# A minibinder on the acidic face of a 2Fe-2S ferredoxin

The starting design was a 92-residue minibinder that lay with its first helix along an acidic helix and the following loop of a 2Fe-2S ferredoxin from Pseudomonadota. Every structure and binding effect described here was predicted by computation, and none was measured in a laboratory.

Target sequence: MPKLLVRKHELICPHEVILDVNEGDNLCEVLLKNEINIEHACEMSRACTTCHVVLRAGFNSVVAPEEDEEDLLDRAWGLEAESRLSCQVIVGKEDLEIEIPKYTINHARE

Starting binder sequence: SRYLTIMRIALKQSKMAFKERISFVYVRGNANDALSFNGMLMTRDLLRSLGFEVESEEEGGIIELIIKLDFKEAPFQIRKLERAYLEEKRRQ

Predicted structure:
């Protein structure tokens, strides 16, 4: 049963959290169910970048992003090589560690 | 490919920075992941070959590319980067 480590974020996850997750879980849904209130303005429909996270560990254990996710990520502030939209991440077999970017609110120009 | 992803990030962030009149672009990746680390170095070398001023720094498990835009040359350099990205995408 993989673990999800969420690094602290001063507003959304003020203390580091470790969650038990299952293979096949949607990462964004897991966060929301555990009161980690990541933005998800498009209701998981691949229409916004507000659910942006960085996979600090386990990036290679999940299915690679599709082209439409990459197109949306291009508009995200704070984009990194291991950036994903959490609503598109399905938990695989390995542990995940994520960091929520500090500046997701600055991405209001759509 | 991780190289293709990093090239895309560098391209899109450089376009955004040029449009917004921002002189520095930072591209970050996991220094402890071989695919990301190698992709970052390959991207640095490509960018330098296209005339970008780029340095790489590694700290705390992160490798960071620091791209300084020359606004007179940036439109030409960005166009060259876009062609390189599209060519690499076609190979894959």
């Amino acid at each position: 049963m993989p673990k999800l480590l969420v690094r602290k974020h001063e507003l959304i996850c003020p203390h580091e959290v470790i969650l038990d997750v299952n293979e096949g879980d949607n990462l964004c849904e897991v966060l929301l169910k555990n009161e980690i209130n990541i933005e998800h303005a498009c209701e998981m429909s691949r229409a916004c970048t507000t659910c942006h996270v960085v996979l600090r560990a386990g990036f290679n254990s999940v299915v690679a992003p599709e082209e439409d996710e990459e197109d949306l990520l291009d508009r995200a502030w704070g984009l990194e090589a291991e950036s994903r939209l959490s609503c598109q991440v399905i938990v695989g077999k390995e542990d995940l560690e994520i960091e929520i970017p500090k500046y997701t609110i600055n991405h209001a120009r759509e | 490919s991780r190289y293709l992803t990093i090239m895309r990030i560098a391209l899109k962030q450089s376009k955004m920075a040029f449009k917004e009149r921002i002189s520095f672009v930072y591209v970050r990746g996991n220094a402890n992941d071989a695919l990301s680390f190698n992709g970052m170095l390959m991207t640095r070398d490509l960018l330098r070959s296209l005339g970008f001023e780029v340095e790489s720094e590694e700290e705390g498990g992160i490798i960071e590319l620091i791209i300084k835009l020359d606004f007179k040359e940036a439109p030409f350099q960005i166009r060259k980067l876009e062609r390189a990205y599209l060519e690499e995408k076609r190979r894959q």

On the binder's helix 1, R2 met the target's F59 and N60, while R8 and K12 faced the acidic patch of E70, D71 and D74. The binder's I6 and I9 rested on the target's A81 and L79, and its M16 and I22 on W77. Alongside, R28 and N30 of the binder's strand 1 hydrogen-bonded to the target's A81 and E82, with D33 and S36 adding polar contacts nearby. From helix 3, the binder's K89 reached the target's E67.

## Helix 1 and the neighboring polar contacts

In the R8K, R28Y mutant, predicted recognition of the target was far poorer, and no reliable binding pose emerged. The binder's R8 had packed on the target's E70 and D74 and formed salt bridges to D71 and D74. Its R28 had lain against E80, with a main-chain hydrogen bond to A81. Lysine spans several carboxylates less readily than arginine, and tyrosine has no charge to offer E80, so either swap could have been responsible.

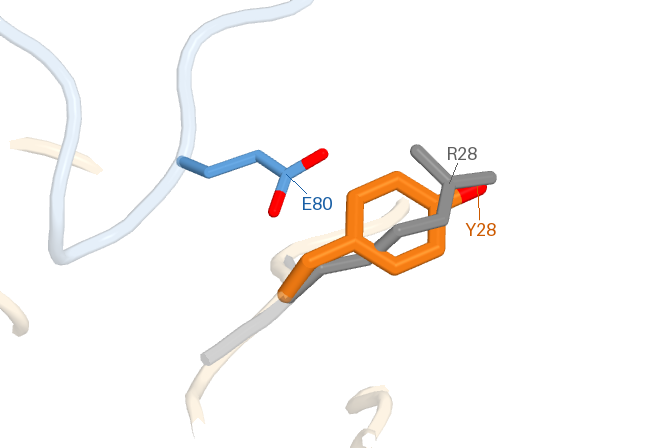
R28Y near the target's E80, overlaid on the earlier pose, with the old side chain gray, the new one orange and target residues blue. Each close-up shows one of several predicted models, with close polar atoms joined by dashes; the text follows the consensus of the predictions, so the two can differ.

Predicted affinity after E20I and L35F stood far below that of the best design so far, with the binder's placement uncertain. Its E20, on helix 1, had made no lasting target contact, and L35, on helix 2, had only grazed the target's N60. The contacts did not explain so large a loss.

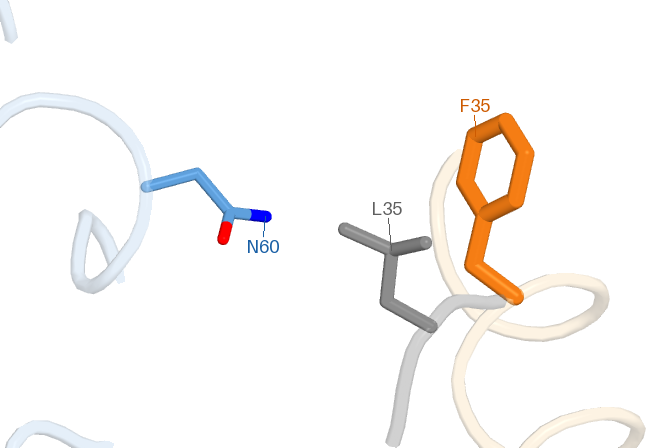
L35F near the target's N60, overlaid on the earlier pose.

D33L with S36H likely made a far poorer binder, and the complex lost any well-defined arrangement. The binder's loop residue D33 had hydrogen-bonded to the target's N60, and S36 on helix 2 to E82. Leucine relieved the like-charge pairing of D33 with the target's E82, but its side chain cannot hydrogen-bond, and histidine may have been too large to stand in for serine.

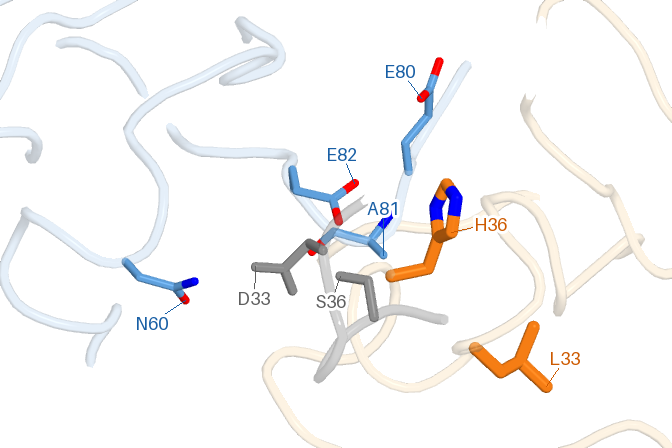
S36H and D33L on the earlier pose, with the target's N60, E80, A81 and E82.

Set against the best design so far, the R2N mutant came out far worse in predicted binding and could not be placed reliably. The binder's R2 had packed on the target's F59 while hydrogen-bonding to N60. As a lone swap, this showed the position mattered; asparagine was probably too short to do both jobs.

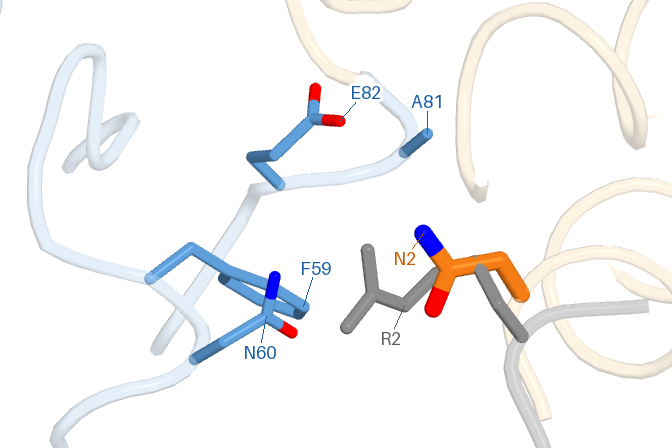
R2N with the target's F59, N60, A81 and E82.

I'd call R8K with I9V a heavy loser for predicted binding, as it left no trustworthy pose. Valine shortened the binder side chain that had covered the target's L79, and lysine replaced the arginine bridging D71 and D74. Both mutants carrying R8K had fared badly, which cast suspicion on it, though each included another swap.

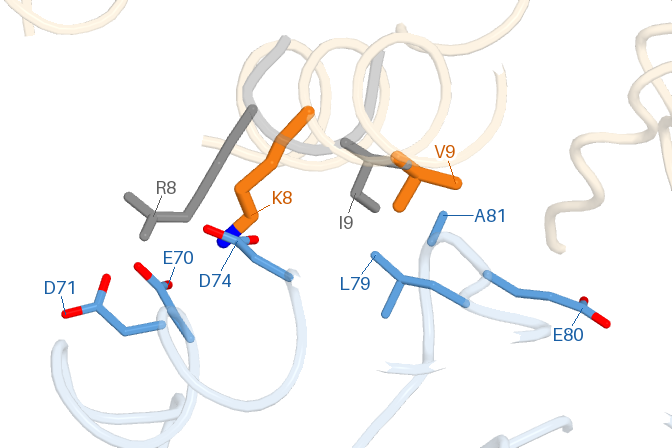
R8K and I9V with the target's E70, D71, D74 and L79.

In the N30Y mutant, modelled recognition was far poorer, with no settled pose. The binder's N30, on strand 1, had made a hydrogen bond involving the backbone with the target's E82. Such a bond depends on close, accurate approach, and I suspect the bulky ring prevented that.

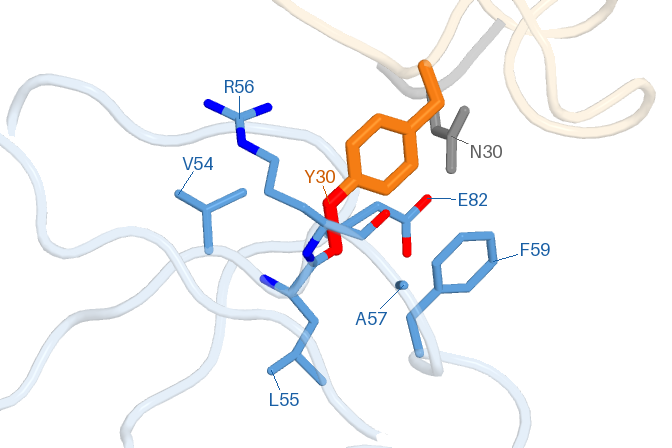
N30Y with nearby target residues, including R56, F59 and E82.

## Strand 1 and its surroundings

Computed affinity after E20K and G29I fell far below that of the best design so far, and the docking became uncertain. The binder's E20 had no persistent partner, while G29 lightly touched the target's A81 and E82. Position 29 lay between the hydrogen-bonding R28 and N30, where a large branched side chain could have displaced the strand, though the charge reversal at 20 could not be excluded.

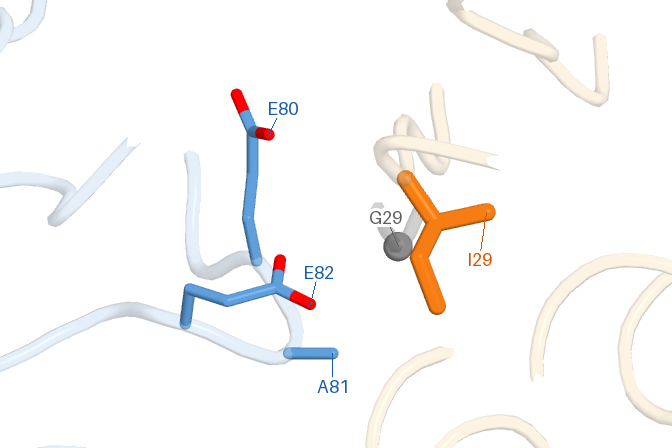
G29I with the target's E80, A81 and E82.

G29A likely made a better binder, and this mutant became the best design so far. Alanine brushed the target's A81 and E82 just as glycine had, so no new contact accounted for the gain. A methyl group may have steadied the binder's strand while still fitting the available space.

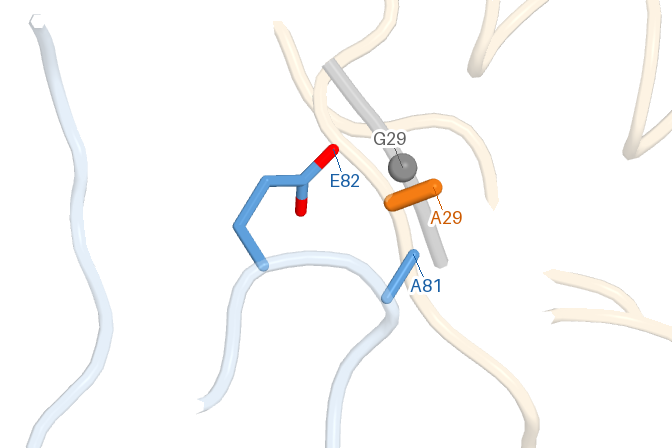
G29A with the target's A81 and E82.

Compared with that design, the Y26S, S56E mutant came out better in predicted binding, and both swaps were carried forward with G29A. Neither binder position, on strands 1 and 2 respectively, held a steady target contact before or after. However, the binder's R28 gained a salt bridge to the target's E80, while also approaching the like-charged R56. The benefit seemed indirect, perhaps because removing the tyrosine two residues away let R28 reposition.

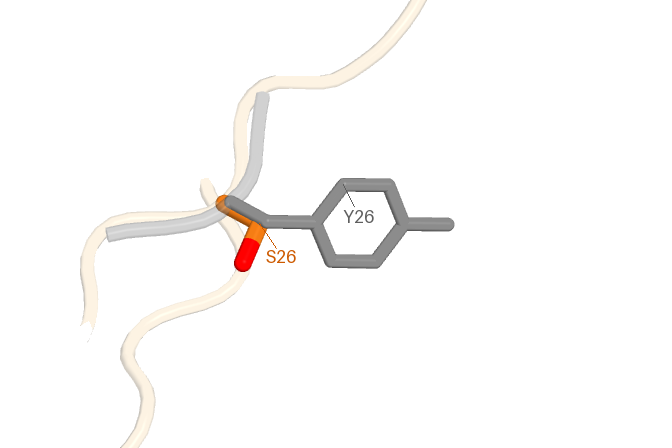
Y26S, with no target residue close enough to be drawn.

## From the start of helix 1 to the target's loop

I'd call R2K with T5S a big loser for predicted binding. The binder's K2 still packed on the target's F59, but exchanged the hydrogen bond to N60 for a salt bridge to E82. On the same helix, T5 had skimmed the target's E70 and A81, whereas serine skimmed only E70. The new salt bridge apparently did not make up for what the two swaps cost.

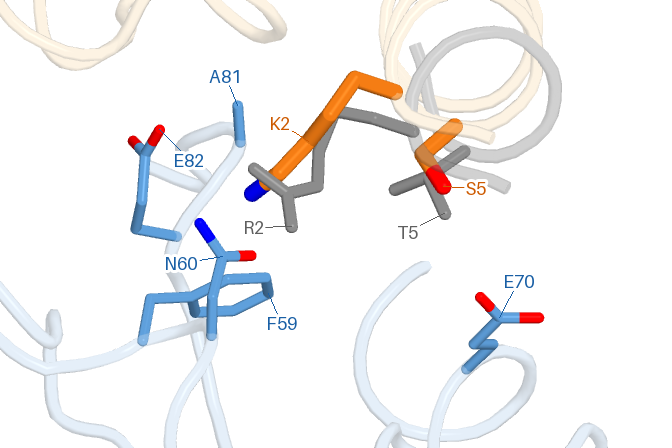
R2K and T5S with the target's F59, N60, E70, A81 and E82.

In the R2K, R28P mutant, predicted recognition was far poorer, and no convincing complex formed. Besides changing the binder's contact with the target's F59 and N60, it removed the arginine paired with E80. Proline also lacks an amide hydrogen and distorts strands, which plausibly spoiled the main-chain bond to the target's A81.

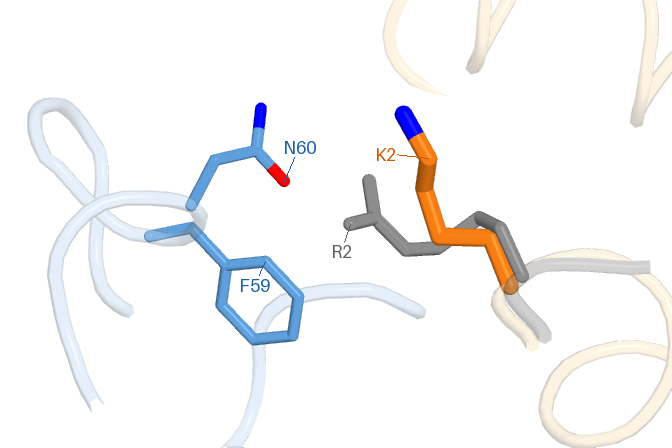
R2K near the target's F59 and N60, overlaid on the earlier pose.

Expected affinity after K12Q and E56S stood about level with that of the best design so far, and neither swap was kept. The binder's K12 by now only packed on the target's D74, without its original salt bridge, and glutamine did the same. Position 56 still had no steady target contact. That its reversion was tolerated suggested Y26S had supplied the earlier gain, although K12Q could have masked a loss.

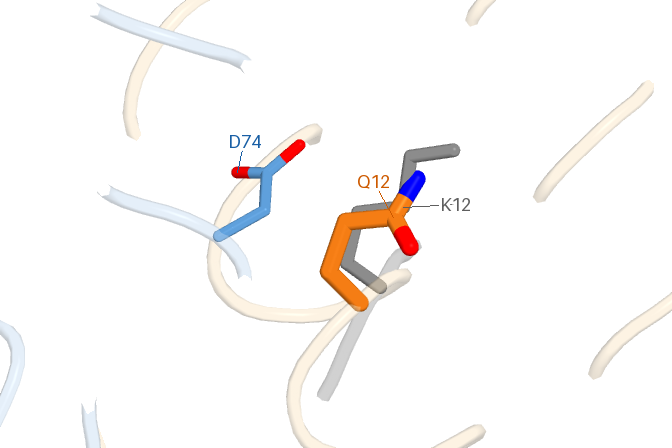
K12Q with the target's D74.

I6F with D33Q likely made a far poorer binder, one without a dependable pose. The binder's I6 had fitted against the target's small A81, where a phenyl ring may have found too little room. Glutamine can hydrogen-bond, but its extra length may have misaligned the bond that D33 had made to the target's N60. Their separate effects remained unknown.

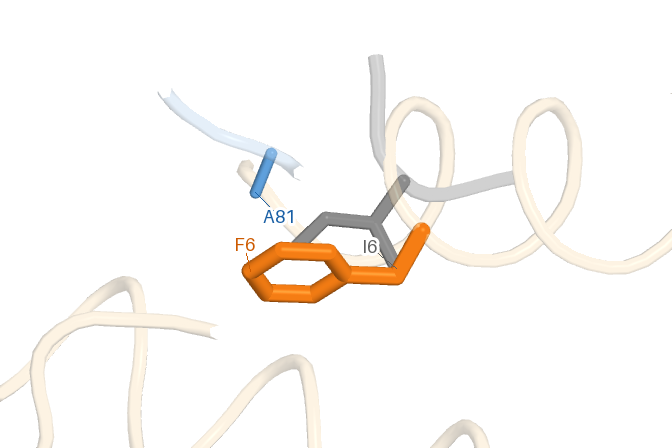
I6F with the target's A81.

Against the best design so far, the R28N, N30Y mutant was far worse in predicted binding, its position on the target unresolved. Asparagine gave up the charge and reach that the binder's R28 had used at the target's E80. Tyrosine replaced N30, which by then both packed on and hydrogen-bonded to E82. N30Y had been damaging alone, so this said little about R28N.

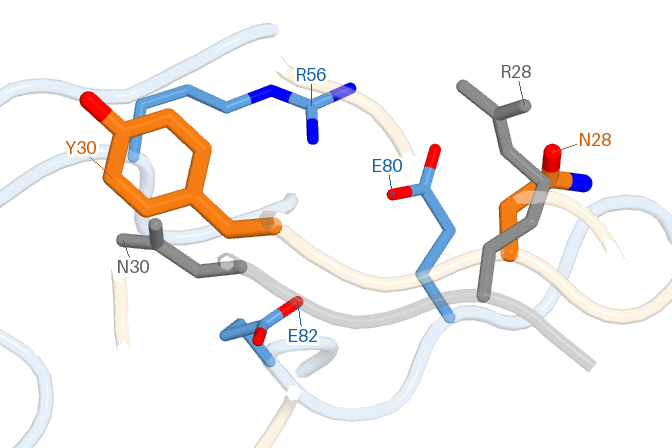
R28N and N30Y with the target's R56, E80 and E82.

## Facing the target's acidic helix

I'd call K12N neutral for predicted binding, and it was not retained. The binder's asparagine kept the packing on the target's D74 and added a hydrogen bond to it. That bond may simply have offset the lost positive charge, or been too exposed to water to matter.

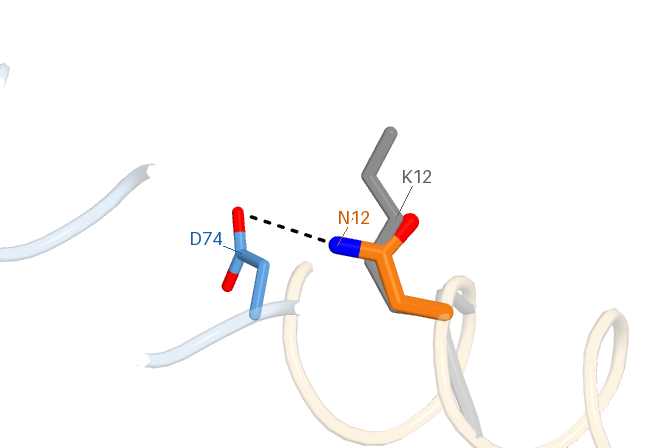
K12N with the target's D74, the old binder overlaid on the new pose.

In the I9L, K12N mutant, modelled recognition was essentially intact, and the best design so far stayed unchanged. The binder's L9 packed on the target's L79 and E80 as isoleucine had, and N12 again packed on and hydrogen-bonded to D74. The binder's R8 lost its packing on D74 at no evident cost. Position 9 seemed to accept either aliphatic side chain of this size.

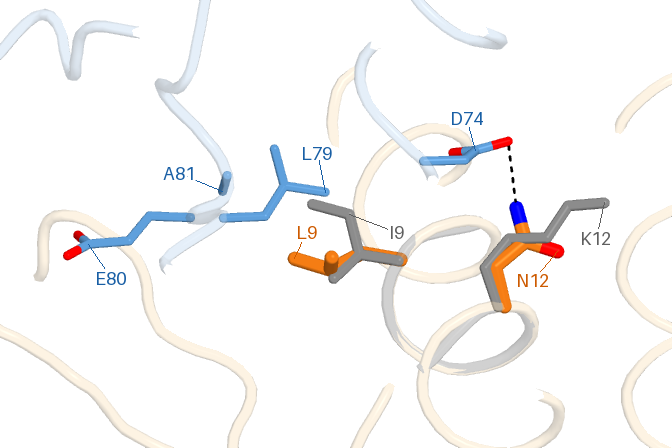
I9L and K12N with the target's D74, L79, E80 and A81.

Predicted affinity after A29K and K89G stood far below that of the best design so far, with no secure pose. Lysine put a long, charged side chain where the binder's alanine had just touched the target's A81 and E82, perhaps crowding the strand as isoleucine may have done. Glycine removed the salt bridge to the target's E67 and could have loosened helix 3. Either might have sufficed.

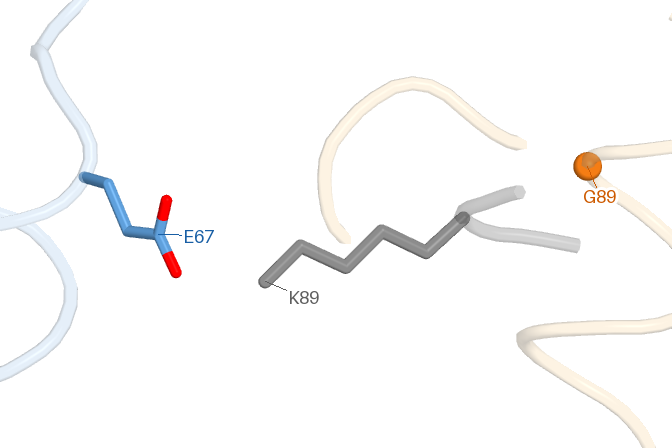
K89G near the target's E67, overlaid on the earlier pose.

T5R with K12Q likely made a far better binder, and both swaps were kept. Where the binder's T5 had only skimmed the surface, arginine packed on the target's E70, formed a salt bridge with it, and hydrogen-bonded to the backbone of A81 and S83. Q12 preserved the packing on D74. Elsewhere, the binder's R8 gained a salt bridge to E67 while losing its packing on D74, and M16 gained packing on the target's R75. T5R was the probable driver, since an earlier mutant containing K12Q had been neutral, but it was never tried alone.

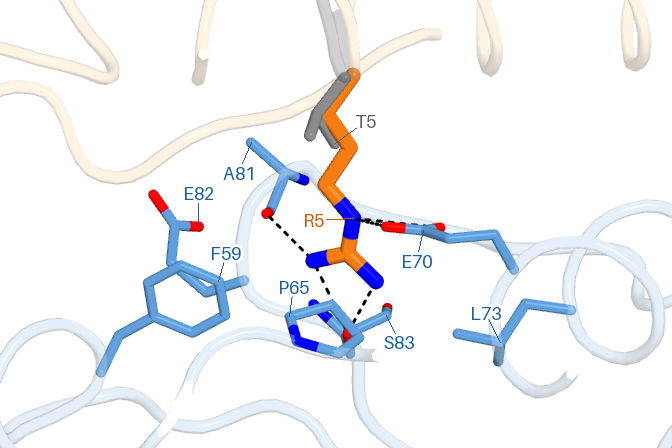
T5R with surrounding target residues, including E70, A81 and S83.

## The whole interface

That mutant was the best design overall, carrying T5R, K12Q, Y26S, G29A and S56E. Its predicted binding was far better than the starting design's, and its interface was modelled with confidence, including a hydrogen bond from the binder's Q13 to the backbone of the target's A76.

Final binder sequence: SRYLRIMRIALQQSKMAFKERISFVSVRANANDALSFNGMLMTRDLLRSLGFEVEEEEEGGIIELIIKLDFKEAPFQIRKLERAYLEEKRRQ

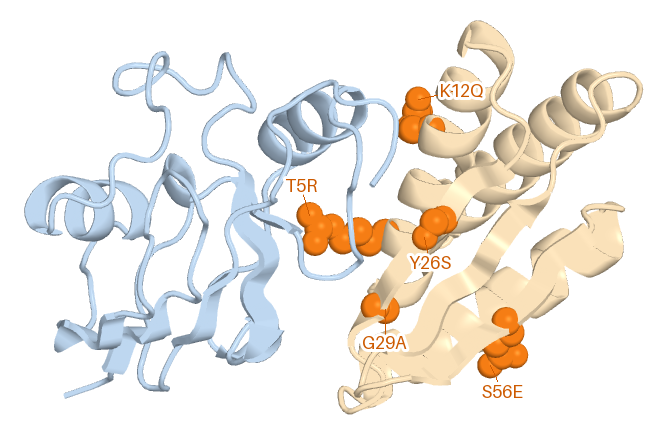
The final complex, with the target pale blue, the binder pale orange and side chains that differ from the start as orange spheres.

For this target, the predictions favor a binder helix presenting arginines: R2 against the target's F59 and N60, R5 between E70 and the backbone of A81 and S83, and R8 among E67, D71 and D74. Aliphatic side chains suit the target's loop, with isoleucine at binder position 6 and isoleucine or leucine at 9, while M16 and I22 cover the target's W77. Position 12 accepts lysine, glutamine or asparagine.

Along the binder's strand, the predictions favor R28 facing the target's E80, a small alanine at 29 and a compact N30 against E82, probably helped by serine at 26. The binder's D33, S36 and K89 appear worth keeping, although they were only changed in pairs of swaps. The clearest things to avoid are asparagine at 2 and tyrosine at 30. Paired swaps also argue, less firmly, against lysine at 2 or 8, bulky side chains at 6 or 29, and replacing R28.